Nanobody substitutions against a Clytia hemisphaerica protein

The target is a cnidarian restricted protein from Clytia hemisphaerica, and the sequence used here may be just one domain of it. The site is mostly helical, with adjoining loops.

Target sequence: KSVELMTNTGVKVMTTTMAQAKVCKSAGQAVTYLMKRMYTLQRLANSTLSETSELGYEQLPEDETLAIQGFAICTLRNADGNLLTNAYLNHLMHSVCGQARFYLLNNKKWKVKLEEGRMR

The binder is a nanobody (VHH) of 121 residues, starting from: EVQLVESGGGLVQAGGSLRLSCAASGRTDDISLTGWFRQAPGKERTFVARIWWNLSIPYYADSVKGRFTISRDNAKNTVYLQMNSLKPEDTAIYYCAAILFDRGGYDTKYWGQGTQVTVSS

Co-folded model of the target and the binder:
Amino acid sequence: KSVELMTNTGVKVMTTTMAQAKVCKSAGQAVTYLMKRMYTLQRLANSTLSETSELGYEQLPEDETLAIQGFAICTLRNADGNLLTNAYLNHLMHSVCGQARFYLLNNKKWKVKLEEGRMR
Amino acid sequence: EVQLVESGGGLVQAGGSLRLSCAASGRTDDISLTGWFRQAPGKERTFVARIWWNLSIPYYADSVKGRFTISRDNAKNTVYLQMNSLKPEDTAIYYCAAILFDRGGYDTKYWGQGTQVTVSS
């Protein structure tokens, strides 16, 4: 089953994915988890949030990235003590793409800590 | 601490082919990504092709897809750009780059000196 991540965005995730994102201990964990469930490792490693990229990365769909940010602001407010602004979340999402690049090239398993067990 | 040396540039007629080479030396164990970029006269350097060092998975700019092929020789720390069906618009200085990503999300970029490719009508 799928639900809209943010009302009126058309961006959908599995209900189990949304439920897990809501119980993450931090905005970082939640945003990272959402991105890993919405995009493959290879897709993230070749992506950026910026419209242009020196290295030829493709911009992630803006409607999807805005939906993730809206979800975090509306649902995860102050869960980890960080100020949840669009600027902070944009930086966080950029970092997820950078970490994807590191993991893709260094033969490390691409895992969110909350997923090491099977999803139930 | 990574050195890159390009070779294989030159003058060629439209429709022709060239093969560029980029030999990497120094601390090559940590190279994550290599690629080719080009700078046409009066323009900024733009992406042409890249290849993930350990996975040999290539990516191309739309303007060169189907005509250019990037590849890697694992044994020689060398990356190649095979350029077929060349057009005058491909005229540029071609630069090799090596990129190292760290766990913190930072990259370090090394550039070669460039090699001139000129495509005449």
């Amino acid at each position: 089953k799928s639900v809209e991540l943010m009302t009126n965005t058309g961006v959908k995730v599995m209900t189990t994915t949304m439920a897990q994102a809501k119980v993450c201990k931090s905005a970082g964990q939640a945003v990272t988890y959402l991105m890993k469930r919405m995009y493959t490792l290879q897709r993230l490693a070749n992506s950026t949030l910026s419209e242009t990229s020196e290295l030829g990365y493709e911009q992630l769909p803006e409607d999807e990235t805005l939906a993730i940010q809206g979800f975090a602001i509306c649902t995860l407010r102050n869960a980890d003590g960080n100020l949840l602004t669009n600027a902070y979340l944009n930086h966080l999402m950029h970092s997820v793409c950078g970490q994807a690049r590191f993991y893709l090239l260094n033969n490390k398993k691409w895992k969110v800590k909350l997923e090491e067990g099977r999803m139930r | 601490e990574v050195q890159l040396v390009e070779s294989g540039g030159g003058l060629v007629q439209a429709g022709g082919s060239l093969r560029l080479s980029c030999a990497a030396s120094g601390r090559t164990d940590d190279i994550s990504l290599t690629g080719w970029f080009r700078q046409a006269p009066g323009k900024e350097r733009t992406f042409v092709a890249r290849i993930w060092w350990n996975l040999s998975i290539p990516y191309y700019a739309d303007s060169v897809k189907g005509r250019f092929t990037i590849s890697r020789d694992n044994a020689k720390n060398t990356v190649y750009l095979q350029m077929n069906s060349l057009k005058p618009e491909d005229t540029a200085i071609y630069y090799c780059a090596a990129i190292l990503f760290d766990r913190g999300g930072y990259d370090t970029k090394y550039w070669g000196q460039g090699t001139q490719v000129t495509v005449s009508s």

Numbering runs sequentially along each chain and follows no antibody scheme. All structures here are models, and every verdict on binding is a prediction drawn from the modelled interface, with nothing measured. Each variant is made from the working design, the best so far, and compared with it. The starting design has no reliably modelled position on the target.

p.Trp52Tyr in the binder's CDR2 likely gives a poorer binder than the working design. Tyrosine keeps an aromatic ring but is smaller and carries a hydroxyl. Neither version docks convincingly, so no contacts explain the drop.

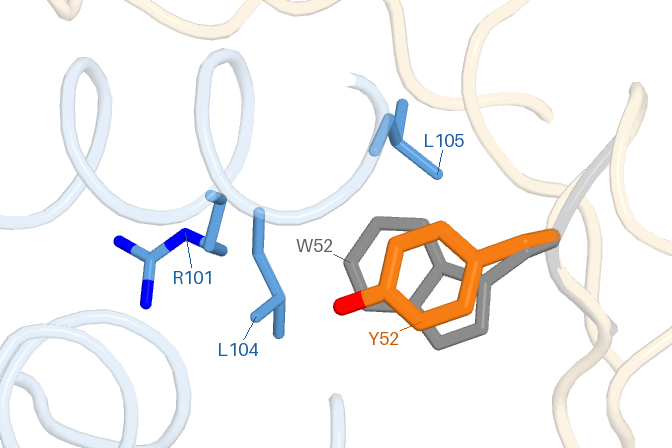
p.Trp52Tyr, with the old binder laid onto the new pose near target Arg101, Leu104 and Leu105; in the close-ups the old side chain is gray, the new one orange and target residues blue. Only one of the repeated predictions is pictured each time, with dashes for its possible hydrogen bonds; only those that persist from model to model count as bonds in the text.

For variant p.Trp52Ala, predicted affinity is similar to that of the working design, which stays in place. Alanine removes the ring altogether, but with both placements uncertain, the tie says little about what this position could contribute.

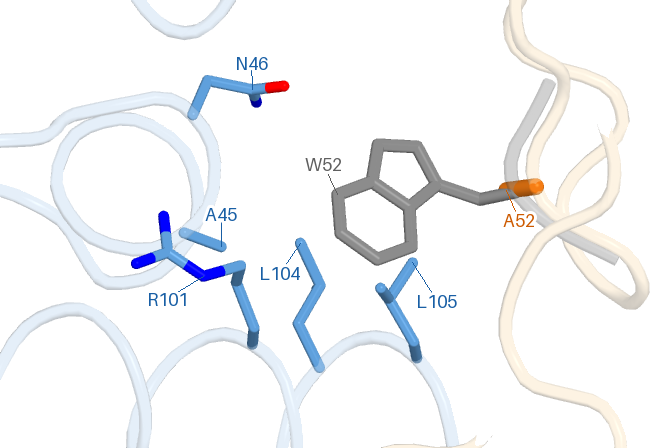
p.Trp52Ala with target Ala45, Asn46, Arg101, Leu104 and Leu105.

In CDR3, p.Arg103Met is predicted to make the nanobody bind worse. Methionine keeps a long side chain but gives up the charge and hydrogen-bond donors. There is still no dependable complex in which to trace the loss.

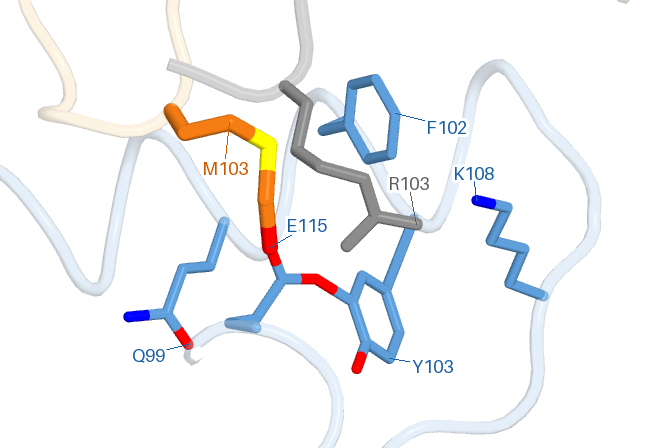
p.Arg103Met with target Gln99, Phe102, Tyr103, Lys108 and Glu115.

Incorporating p.Lys109Ile, also in CDR3, is expected to reduce affinity. A flexible, positive side chain becomes branched and hydrophobic, and the binder's placement remains unresolved.

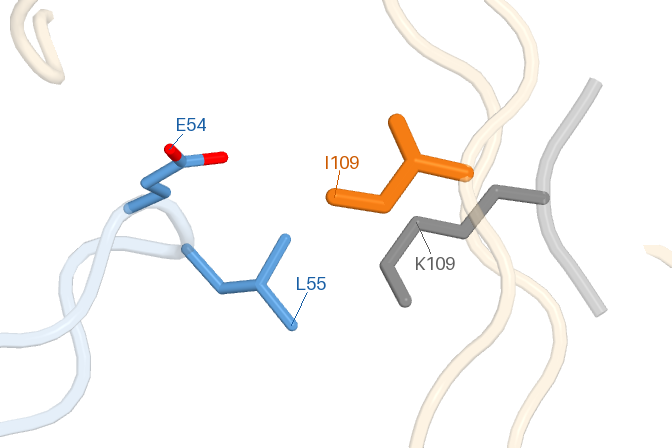
p.Lys109Ile with target Glu54 and Leu55.

Carrying p.Ser32Met in CDR1 together with p.Asp102Ser and p.Lys109Ile in CDR3, the binder is predicted to bind worse than the working design. The added substitutions do not rescue Ile109, and without a settled pose their own effects cannot be read. The starting sequence remains the working design.

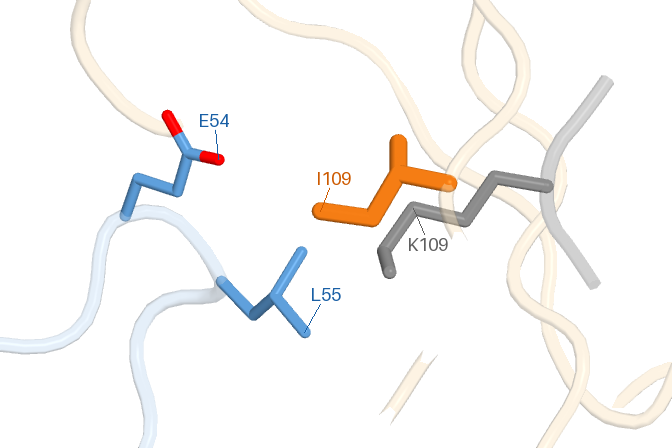
p.Lys109Ile, from the combined variant, with target Glu54 and Leu55.

Benchmarked against the working design, the CDR2 variant p.Leu55Glu ranks higher for predicted binding and replaces it. The nanobody now takes up a definite position, although its Glu55 only grazes target Gln42 and Leu104. Those light contacts hardly explain the gain. One possibility is that a charged side chain suits the edge of the interface better than leucine does.

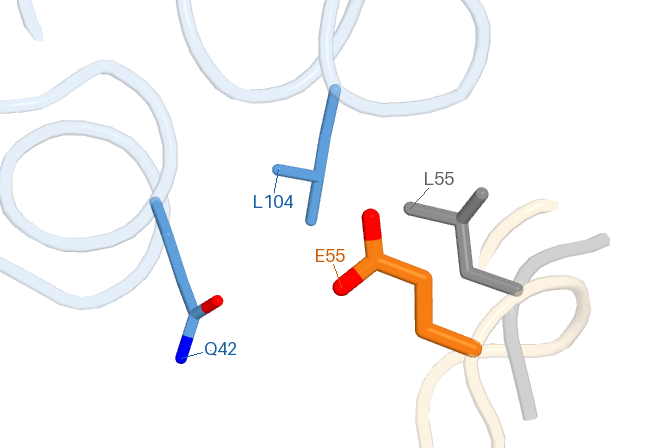
p.Leu55Glu with target Gln42 and Leu104.

Together, p.Arg50Lys and p.Trp52Tyr in CDR2 likely give a far poorer binder than the working design. Binder Arg50 hydrogen-bonds to target Asn46 and to the backbone of Leu55 and Gly56, and rests against Tyr57. Binder Trp52 packs against target Ala45, Asn46, Arg101 and Leu104, and hydrogen-bonds to Asn46. The variant no longer docks reliably. Lysine lacks arginine's broad array of donors and tyrosine covers less surface than tryptophan, so either could be responsible.

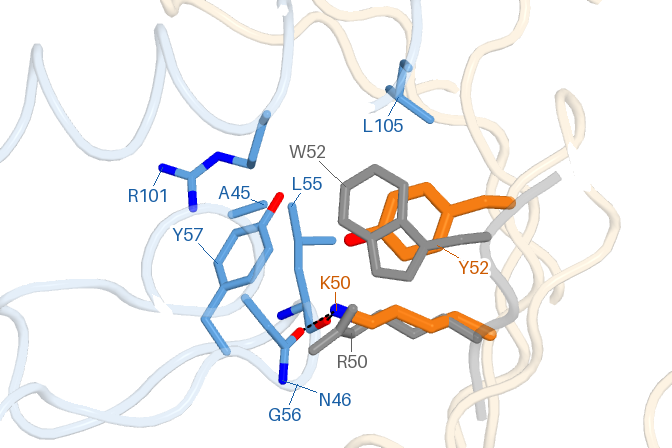
p.Arg50Lys and p.Trp52Tyr with target Ala45, Asn46, Leu55, Gly56, Tyr57, Arg101 and Leu105.

For variant p.Ile57Leu, in CDR2, computed affinity is similar to that of the working design. Where isoleucine only brushes target Gln42, leucine packs against it, but the salt bridge from binder Lys109 to target Glu54 disappears. The gain and loss may cancel, and Ile57 stays.

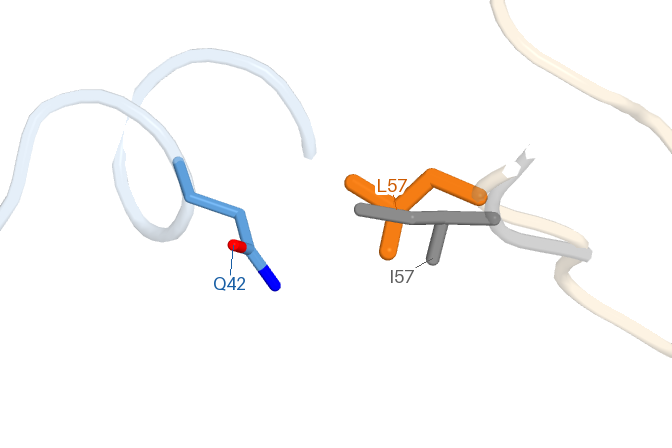
p.Ile57Leu with target Gln42.

The substitution p.Arg50Phe is predicted to make the nanobody bind much worse. A phenyl ring cannot donate the hydrogen bonds that arginine makes to target Asn46 and the Leu55 and Gly56 backbone, and the model loses its defined pose. This suggests that the target loop needs a polar partner here.

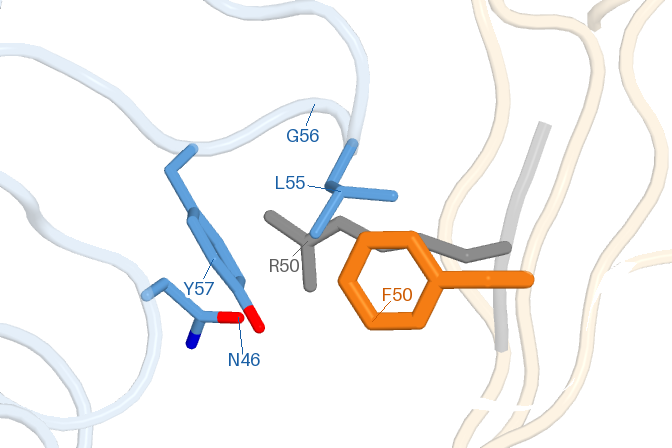
p.Arg50Phe with target Asn46, Leu55, Gly56 and Tyr57.

Incorporating p.Phe101Tyr in CDR3 is expected to boost affinity, and the substitution is carried forward. The ring still packs against target Arg101 and Phe102, and the tyrosine adds a hydrogen bond to target Tyr57. Binder Ile99 loses its packing against target Leu55, but the new bond appears to outweigh that. A hydroxyl is a small addition that can reach a polar neighbour without sacrificing ring contacts.

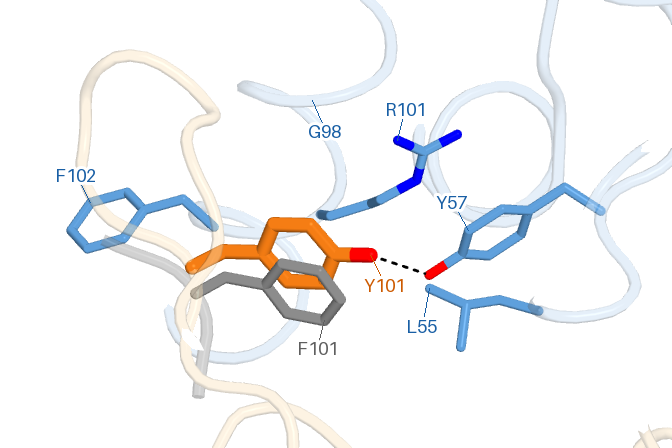
p.Phe101Tyr with target Leu55, Tyr57, Gly98, Arg101 and Phe102.

Carrying p.Trp52Tyr on this background, the binder is predicted to bind far worse than the working design. Tyrosine keeps the hydrogen bond to target Asn46 and the packing on Leu104, but gives up Ala45 and Arg101 and meets Leu105 instead. Binder Ser32 and Leu33 also move against target Leu105 as binder Asn54 leaves it, and binder Ile99 regains target Leu55. These new contacts do not compensate, perhaps because the larger indole fills the space between the helices better in this pose.

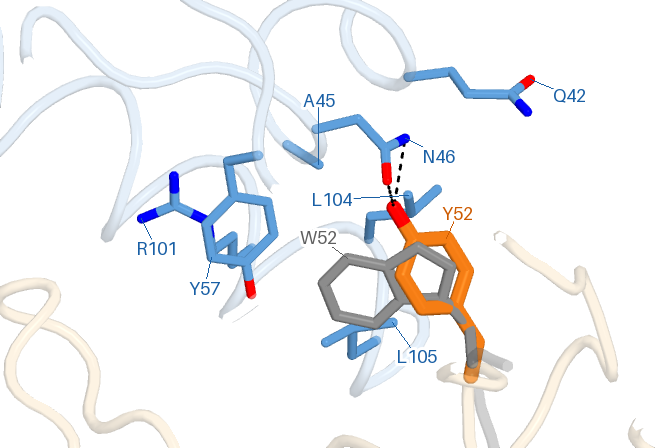
p.Trp52Tyr with target Gln42, Ala45, Asn46, Tyr57, Arg101, Leu104 and Leu105.

Benchmarked against the working design, the CDR3 variant p.Ile99Gly ranks much lower for predicted binding. Isoleucine has only marginal contact with target Leu55, yet with glycine the docking becomes uncertain. That contact seems too slight to account for the result, so the side chain may also help hold CDR3 in shape.

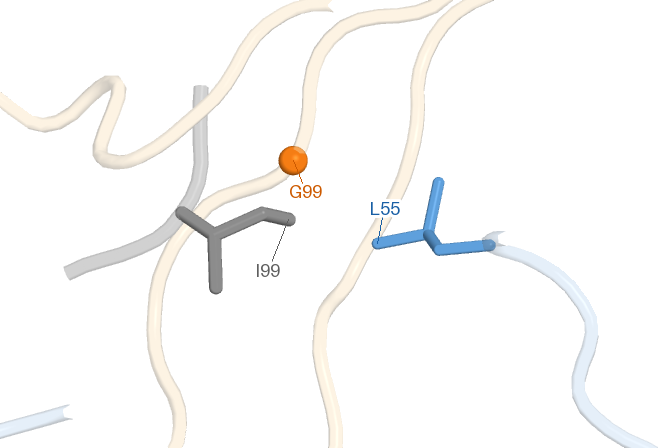
p.Ile99Gly with target Leu55.

Combining p.Trp52Gly, p.Arg103Pro and p.Lys109Arg likely gives a far poorer binder than the working design. Glycine removes the indole from between the target helices. Proline replaces an arginine that packs against target Phe102 and Tyr103 and hydrogen-bonds to Tyr103. Arg109 keeps the charge of a lysine that pairs with target Glu54 and lies against Leu55. No reliable pose survives, and the loss cannot be assigned to any single substitution.

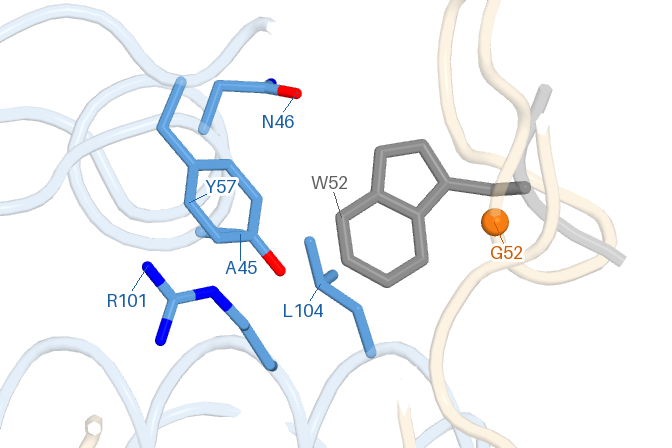
p.Trp52Gly, from the combined variant, with target Ala45, Asn46, Tyr57, Arg101 and Leu104.

For variant p.Asp102Lys, in CDR3, predicted affinity is much lower than that of the working design. Aspartate only skims target Phe102, so lost contact does not explain why the lysine variant fails to settle on the target. A positive charge may be unwelcome beside binder Arg103 and near target Arg101.

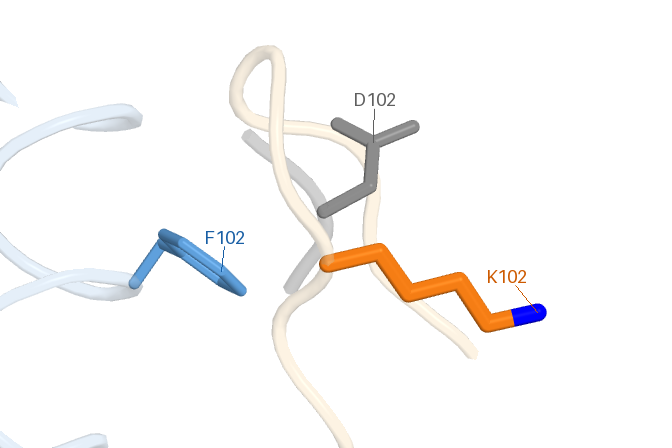
p.Asp102Lys with target Phe102.

The substitution p.Ile57Ser is predicted to make the nanobody bind much worse. Isoleucine is barely in reach of target Gln42, but with serine the placement is no longer dependable. Since leucine is tolerated here, hydrophobic bulk may matter for supporting CDR2 itself.

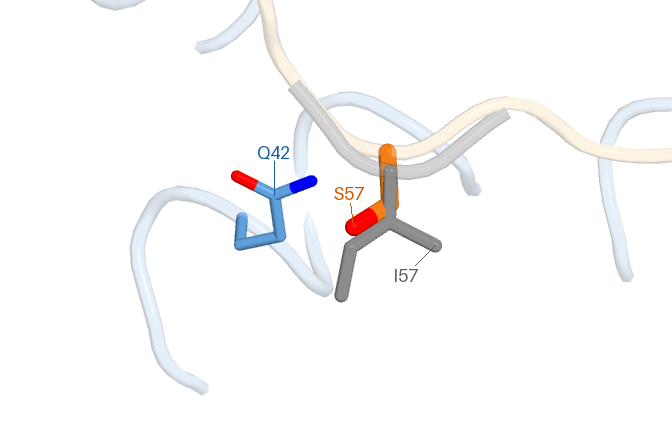
p.Ile57Ser with target Gln42.

Incorporating p.Ser32Asn in CDR1 and p.Gly104Ser in CDR3 is expected to boost affinity, and both join the working design. Binder Ser32 only grazes target Arg101 and Leu105, whereas the longer asparagine packs against Leu105 and hydrogen-bonds to Asn106. Binder Ser104, like the glycine, sits lightly by target Ser95 and Gln99. Asn32 has the more visible role, but neither substitution is tested alone.

The surrounding contacts shift too. Binder Phe47 moves from target Gly56 to Glu54, binder Trp52 gains target Leu105, and binder Ile99 packs against target Leu55 again. Binder Arg50 loses its hydrogen bond to target Asn46 and its packing on Tyr57.

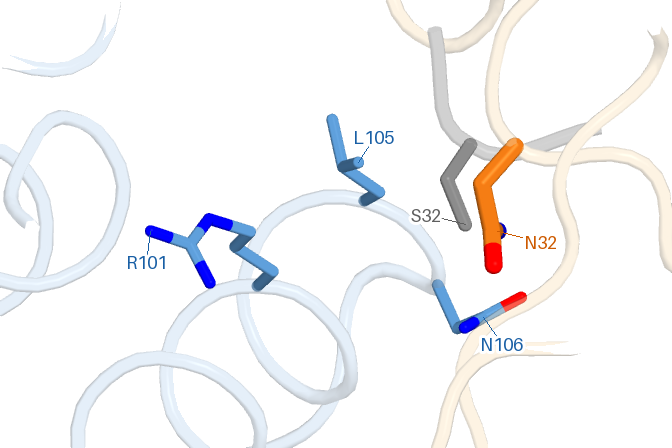
p.Ser32Asn with target Arg101, Leu105 and Asn106.

Carrying p.Arg103Pro alone, the binder is predicted to bind far worse than the working design. Arginine lies against the rings of target Phe102 and Tyr103, and with proline no credible pose remains. Proline cannot match that reach and also constrains the backbone. Methionine's poorer showing on the starting design hints that the guanidinium group matters as well as length.

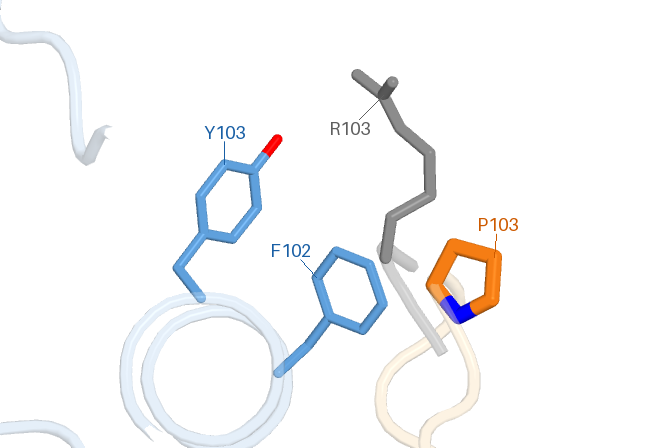
p.Arg103Pro, laid onto the earlier design's pose, with target Phe102 and Tyr103.

Benchmarked against the working design, the CDR3 variant with p.Asp102Tyr, p.Asp107Glu and p.Lys109Arg ranks higher for predicted binding, and all three are kept. Binder Tyr102 stays in light contact with target Gly98 and Phe102 and now brushes Gln99. Neither acidic residue at binder position 107 touches the target consistently. Binder Lys109 has no steady contact in the preceding design, whereas Arg109 forms a salt bridge with target Glu54. Binder Ser104 gains backbone hydrogen bonds to target Ser95 and Gln99, while binder Trp52 loses target Ala45. The added polar contacts plausibly explain the gain, though the credit belongs to the set.

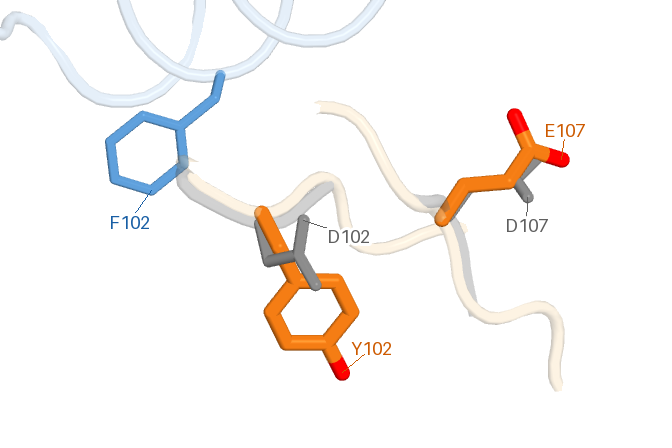
p.Asp102Tyr and p.Asp107Glu with target Phe102.

This variant is the best overall, with a confidently modelled interface and far better predicted binding than the start. It carries p.Ser32Asn, p.Leu55Glu, p.Phe101Tyr, p.Asp102Tyr, p.Gly104Ser, p.Asp107Glu and p.Lys109Arg.

Final sequence: EVQLVESGGGLVQAGGSLRLSCAASGRTDDINLTGWFRQAPGKERTFVARIWWNESIPYYADSVKGRFTISRDNAKNTVYLQMNSLKPEDTAIYYCAAILYYRSGYETRYWGQGTQVTVSS

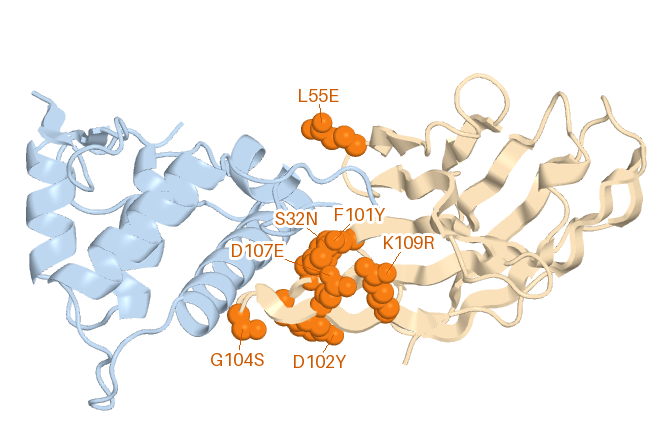
The final complex, with the target pale blue, the binder pale orange and side chains that differ from the start as orange spheres.

On the target's helices, the predictions favor large, flat side chains with some polar character. Binder Trp52 covers target Asn46, Leu104 and Leu105. Binder Tyr101 packs against target Arg101, Phe102 and Leu105 and hydrogen-bonds to Tyr57 in the loop, while binder Arg103 lies on target Phe102 and Tyr103 and hydrogen-bonds to the latter. Smaller polar residues line the rim: binder Asn32 and Asn54 meet target Leu105, Asn32 bonds to target Asn106, and binder Ser104 makes backbone hydrogen bonds with target Ser95 and Gln99.

At the target loop from Glu54 to Tyr57, the predictions favor positive hydrogen-bond donors surrounded by hydrophobic packing. Binder Arg50 holds the backbone of target Leu55, and binder Arg109 pairs with target Glu54. The framework residues Phe37 and Phe47 join Tyr59 and Ile99 of the binder in packing against this loop. Glutamate is preferred to leucine at binder position 55, despite making little contact.

Once the binder is docked, the predictions argue against shrinking its Trp52, putting phenylalanine at 50, proline at 103 or lysine at 102, and trimming Ile57 to serine or Ile99 to glycine. A binder residue that hardly touches the target can still be costly to replace.